Researcher: The target is a Cupin 2 conserved barrel domain-containing protein from Candidatus Manganitrophaceae.

Target sequence: MPLSIRRWEKPGEPAQKVALEKELKAQGYQPEFWVDKPGTAYTHRKYPSETVLWILRGEAKITLGADTDTLRDGDRITLPPNTHYSLQVLGDKSLLWLIALKKKKK

Starting minibinder: SKEEEEKSNREFLSVAFEFLGEVLEAKAAGDSRKAKIATDELQDAIDAAPESAKKFGFEILKNL

Predicted starting complex, target first:
Amino acid sequence: MPLSIRRWEKPGEPAQKVALEKELKAQGYQPEFWVDKPGTAYTHRKYPSETVLWILRGEAKITLGADTDTLRDGDRITLPPNTHYSLQVLGDKSLLWLIALKKKKK
Amino acid sequence: SKEEEEKSNREFLSVAFEFLGEVLEAKAAGDSRKAKIATDELQDAIDAAPESAKKFGFEILKNL
């Protein structure tokens, strides 16, 4: 699967937690804030809904099938429903990030 | 909403206090490398924080 990554385009305006959460909610997602230590790894995780992973601060390697890339400050990726991914926290600092699942419609 | 922003601020403060504890522990142990890493983590949290929470973060950093 090709990676649907959006890189951060505002180097002079670092990502802000509340601003990113507000954007995700406006797009119909429910964000959750996560902090993970260096070396933390998630393997073959999946969610039932379309999901956005959005890096606030730090560096993570993400793998979808055969495709691998690195996400840094402000980079986000969109996962289709039921897509397996793996993520590993890189570097020597904790990863600050958001996991946002698409809200169910009534 | 104001309630959601307040929740986000509390999440930030919880994380910032964790990193501050790591800075202080590393300094007490004389571990300058660990102290620098934890300080950078604290700075990252403060930089990502809402403006209302940044004032507390700056005061914490000023006293390190």

Modeller: Every structure and change in binding described here is predicted, not measured.

Researcher: The first mutant combines S8K and D47S. Binder S8 hydrogen-bonds to target K17 and E21, and binder D47 makes a backbone hydrogen bond to target R57. What happens?

Modeller: It comes out behind in the prediction, with no reliable placement on the target. Lysine may be repelled by target K17, but either mutation could be responsible. The starting design remains our reference.

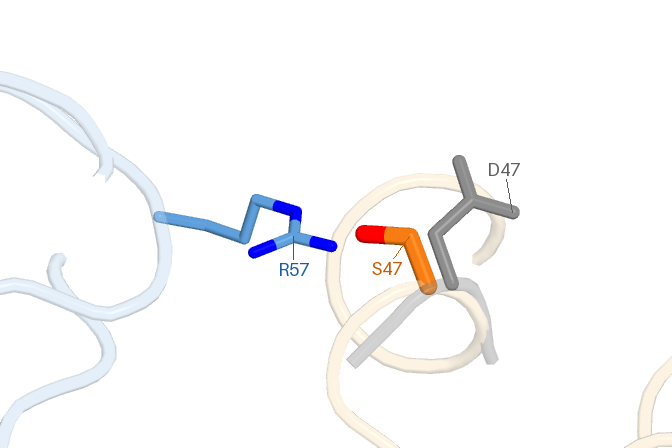
D47S near target R57, overlaid on the reference pose, with the old side chain gray, the new one orange and target residues blue. Each close-up shows one of several predicted models, with close polar atoms joined by dashes; the text goes by what most predictions agree on, which may be fewer bonds.

Researcher: What about P50M? That proline, in the binder's third helix, rests against target V18.

Modeller: This mutant is far less likely to bind, by the model, and its position is uncertain. Proline's rigid ring may shape the start of that helix in a way flexible methionine cannot.

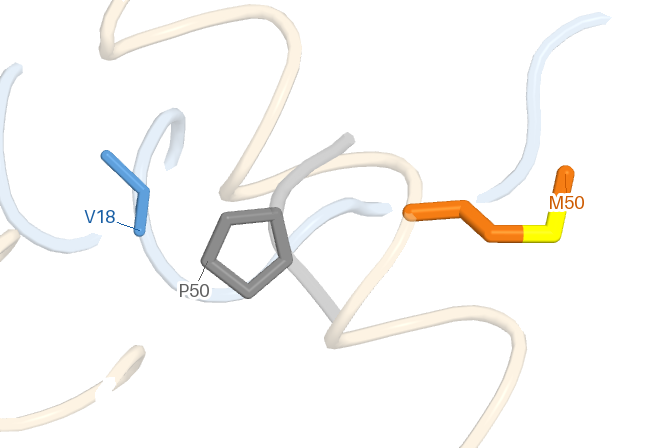
P50M beside target V18, overlaid on the reference pose.

Researcher: Next door, loop residue A49 only grazes target Q16. How does A49M fare?

Modeller: It is predicted to be neutral, so alanine stays. Methionine also just brushes Q16, apparently gaining nothing from its length.

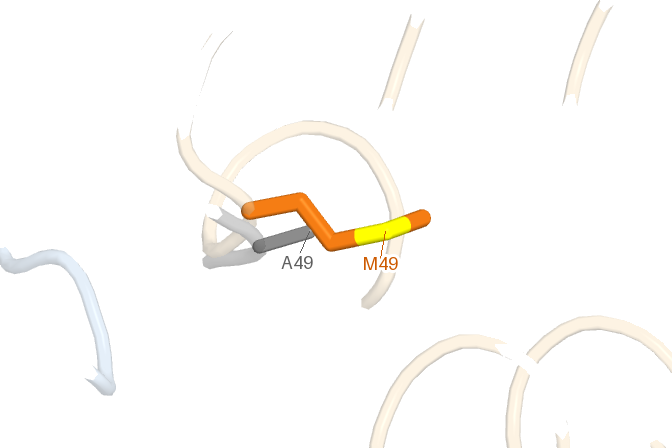
A49M, with no target residue close enough to draw.

Researcher: Take E4Y with F19V, both in the binder's first helix. E4 forms a salt bridge with target K25, and F19 packs against target S94 and L96.

Modeller: That gives a poorer predicted binder, without a dependable pose. Tyrosine lacks the negative charge and valine covers less surface, so either could cost it.

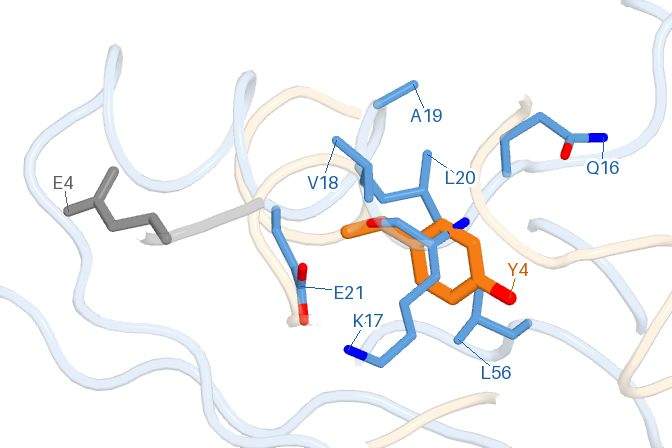
E4Y overlaid on the reference pose, with target Q16 through E21 and L56.

Researcher: And S8M with R33L? The serine bonds to target K17 and E21, while R33, in the second helix, skims target D92.

Modeller: The pair falls far behind in the prediction, and the model cannot place it confidently. Losing serine's hydroxyl may matter, as may losing a positive charge near D92.

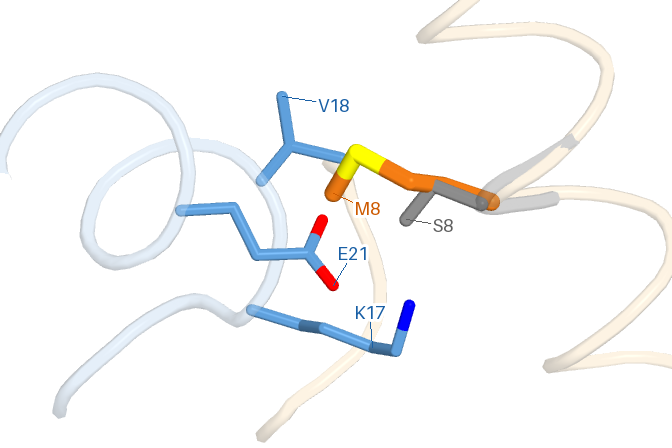
S8M among target K17, V18 and E21, overlaid on the reference pose.

Researcher: Suppose S8N alone replaces that serine beside target K17 and E21.

Modeller: It is predicted to be strongly beneficial and becomes the reference. Asparagine hydrogen-bonds to K17 but no longer to E21. Its amide may suit the lysine, though the contacts don't explain so large a gain.

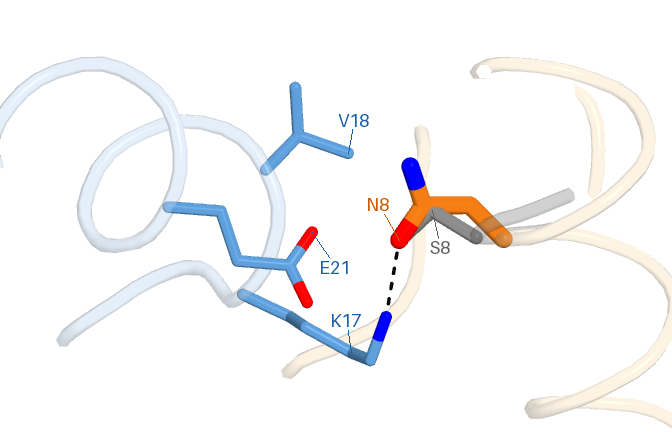
S8N with target K17, V18 and E21.

Researcher: Now V23I with D47E. Binder V23 has no consistent target contact, and D47's backbone bonds to target Q16 in this reference.

Modeller: The result is a much poorer predicted binder. It sits differently, with E47 forming a salt bridge to target K17 and I23 still making no lasting contact. The shift may disturb the wider interface, but neither mutation can be singled out.

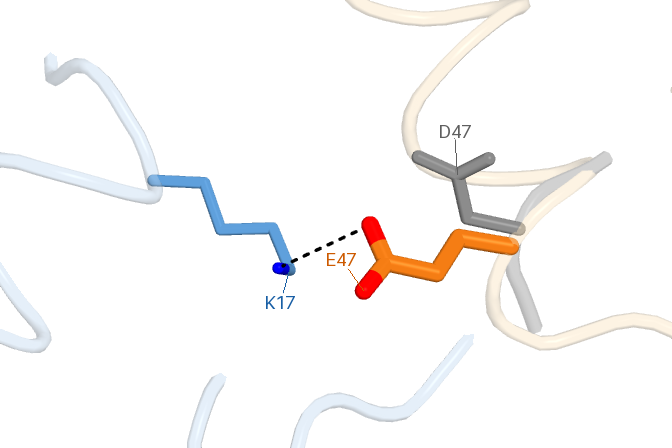
D47E and target K17, with the old binder overlaid on the new pose.

Researcher: What of E4K and R33S? Binder E4 pairs with target K25, and R33 lightly touches target D92.

Modeller: By the model, binding is far less likely, and no convincing pose emerges. Replacing an attraction to K25 with a like charge is a plausible cause, although R33S could contribute.

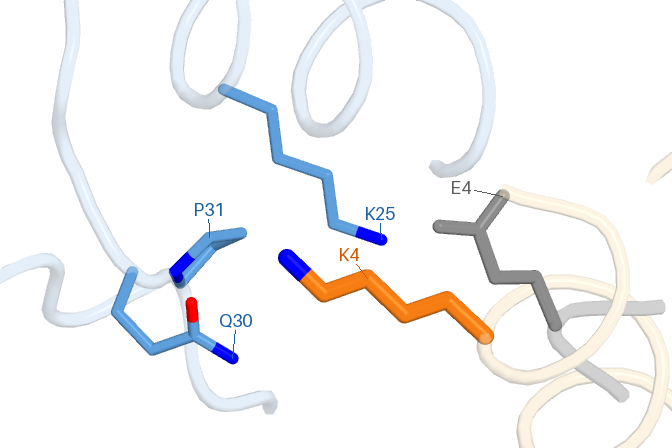
E4K overlaid on the reference pose, with target K25, Q30 and P31.

Researcher: Consider E11D with A49Q. Binder E11 lies against target K17 and F33, forming a salt bridge with K17 despite nearby target E21. A49 hardly reaches target Q16.

Modeller: Together they are predicted to be highly deleterious, leaving the binder's placement unresolved. Aspartate keeps the charge but may be too short to reach K17 and cover F33. Glutamine's share is unknown.

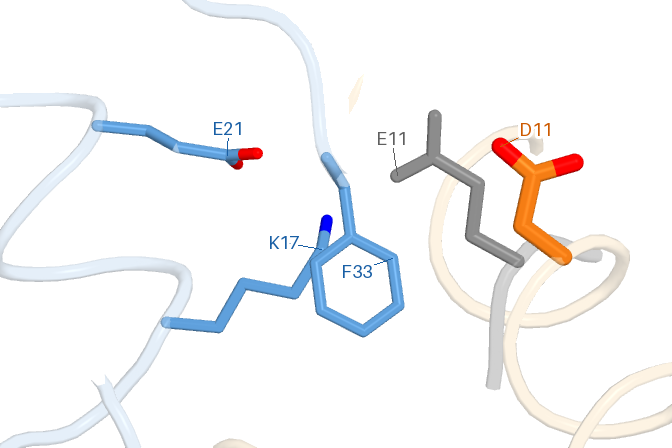
E11D near target K17, E21 and F33, overlaid on the reference pose.

Researcher: How about D47E with A49F? The old residues both meet target Q16, D47 through a backbone hydrogen bond and A49 only faintly.

Modeller: This mutant comes out far ahead in the prediction and is the new reference, retaining N8. E47 packs against target P14 and R57 and forms a salt bridge with R57. F49 lies against target K17 and F33. Binder P50 trades target V18 for Q16, and binder K54 loses its hydrogen bond to Q16.

Glutamate's reach probably suits the arginine, while the ring can cover the lysine's hydrocarbon stem and the target's own aromatic. Neither earns the credit alone, and D47E's showing with V23I suggests that context matters.

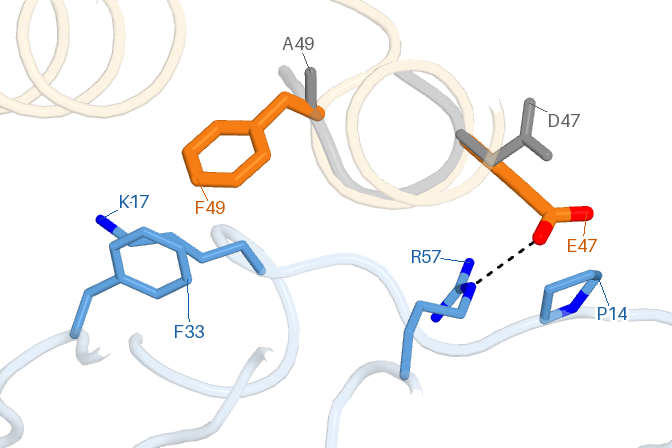
D47E and A49F with target P14, K17, F33 and R57.

Researcher: Binder N8 now hydrogen-bonds to target K17 and touches target V18. What does N8F do?

Modeller: It makes a poorer predicted binder. Phenylalanine packs against target V18 and E21 but cannot keep the hydrogen bond, and binder E47 loses its salt bridge to target R57. The added packing seemingly fails to compensate.

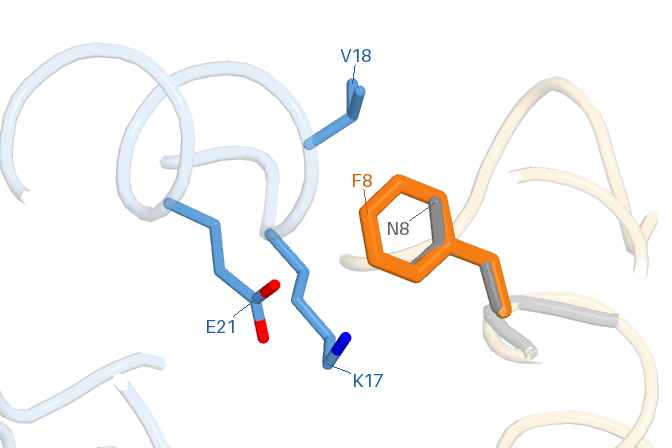
N8F with target K17, V18 and E21.

Researcher: In the first helix, binder E22 forms a salt bridge with target K37. And with E22D?

Modeller: The prediction is essentially unchanged, so E22 stays. Aspartate keeps the bridge, and binder K7 gains one with target E32. The flexible K37 can probably accommodate either acid.

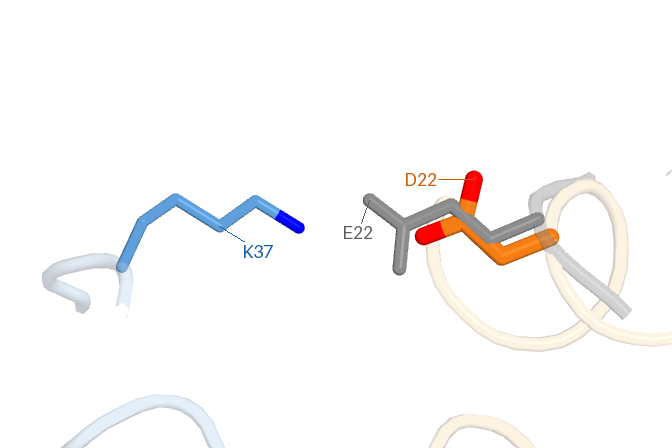
E22D with target K37.

Researcher: F49W enlarges the ring lying against target K17 and F33. How does it compare?

Modeller: It comes out level in the prediction, and F49 is retained. Tryptophan touches the same residues. Binder K7 moves away from target K17 and pairs with target E32, while binder N8 and V15 lose their packing against target V18 and V35, respectively. These changes may offset each other.

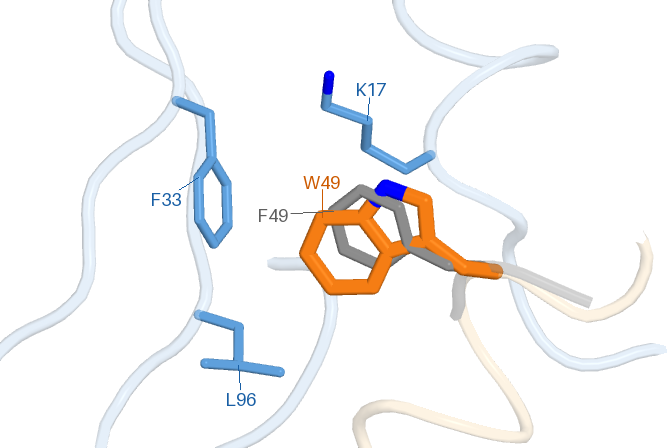
F49W with target K17, F33 and L96.

Researcher: Then D44E with E47P, in the second helix. Binder D44 leans on target R57 and pairs with target K93. E47 contacts target P14 and has its salt bridge to R57.

Modeller: That mutant is much less likely to bind, by the model, and has no trustworthy pose. Proline removes the charge facing R57 and may distort the helix, though the longer acid at 44 could also fit badly.

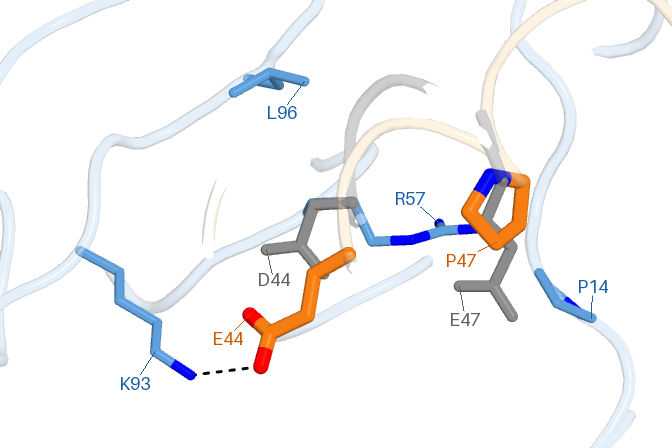
E47P and D44E with target P14, R57, K93 and L96.

Researcher: Binder A45, in the same helix, scarcely touches target L96. What about A45L?

Modeller: It is predicted to be neutral and isn't carried forward. Leucine does pack against L96, and binder K7 pairs with target E32. There seems to be room for a larger hydrophobic residue, but little reward.

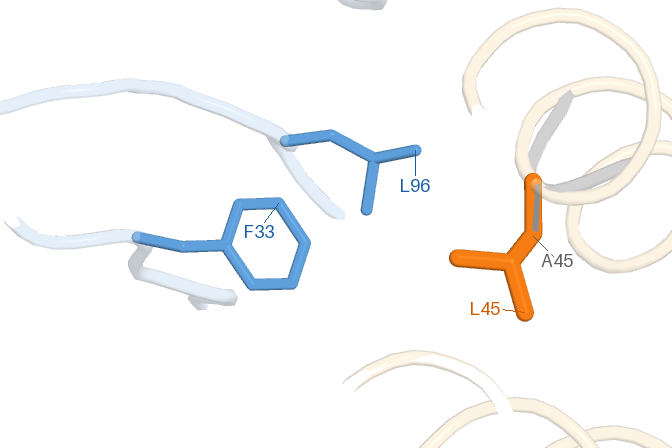
A45L with target F33 and L96.

Researcher: N8S restores serine where asparagine bonds to target K17 and touches target V18. What is the outcome?

Modeller: The two are about even in the prediction, so N8 stays. Serine keeps the K17 hydrogen bond without the V18 contact, and binder K7 no longer sits close to K17. Asparagine's earlier advantage seems to depend on context, perhaps mattering less with E47 and F49 present.

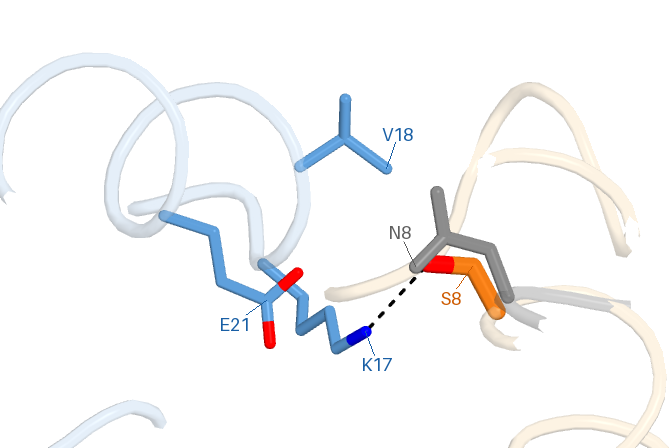
N8S with target K17, V18 and E21.

Researcher: Which design is best overall?

Modeller: The one carrying S8N, D47E and A49F. It is a far better predicted binder than the start, with a confidently modelled interface.

Final sequence: SKEEEEKNNREFLSVAFEFLGEVLEAKAAGDSRKAKIATDELQDAIEAFPESAKKFGFEILKNL

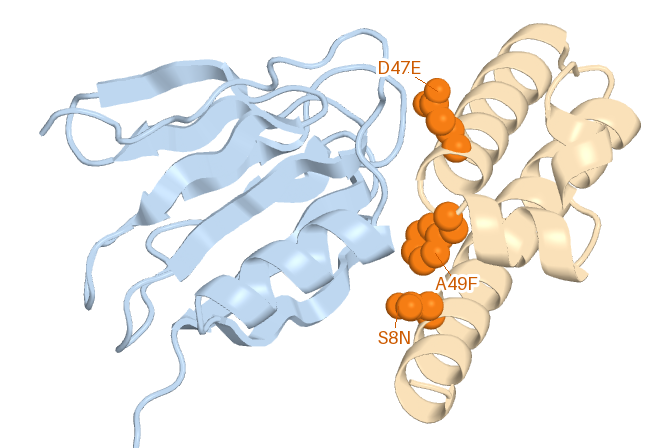
The final complex, with the target pale blue, the binder pale orange and side chains that differ from the start as orange spheres.

Researcher: So what does this target want from a binder?

Modeller: The predictions favor acids facing its basic residues: binder E4 at target K25, E11 at K17, E18 and E22 at K37, D44 at K93 and E47 at R57. Either acid serves at 22.

Around target K17, they favor a small hydrogen-bonding side chain at binder 8 and, together with E47, an aromatic at 49 that also covers target F33. Phenylalanine and tryptophan do about equally well. Binder A48 adds a backbone hydrogen bond to K17, and position 50 prefers proline to methionine.

Elsewhere, binder V15 packs against target V35, F19 against S94 and L96, and I37 against D92, while binder E41 hydrogen-bonds to S94. None of these was varied alone.

The predictions argue against large hydrophobic residues at binder 8, and extra bulk at 45 brings no gain. More tentatively, since these mutations came in pairs, they disfavor removing the acid at 4, lysine at 8, shortening E11 or F19, and proline at 47.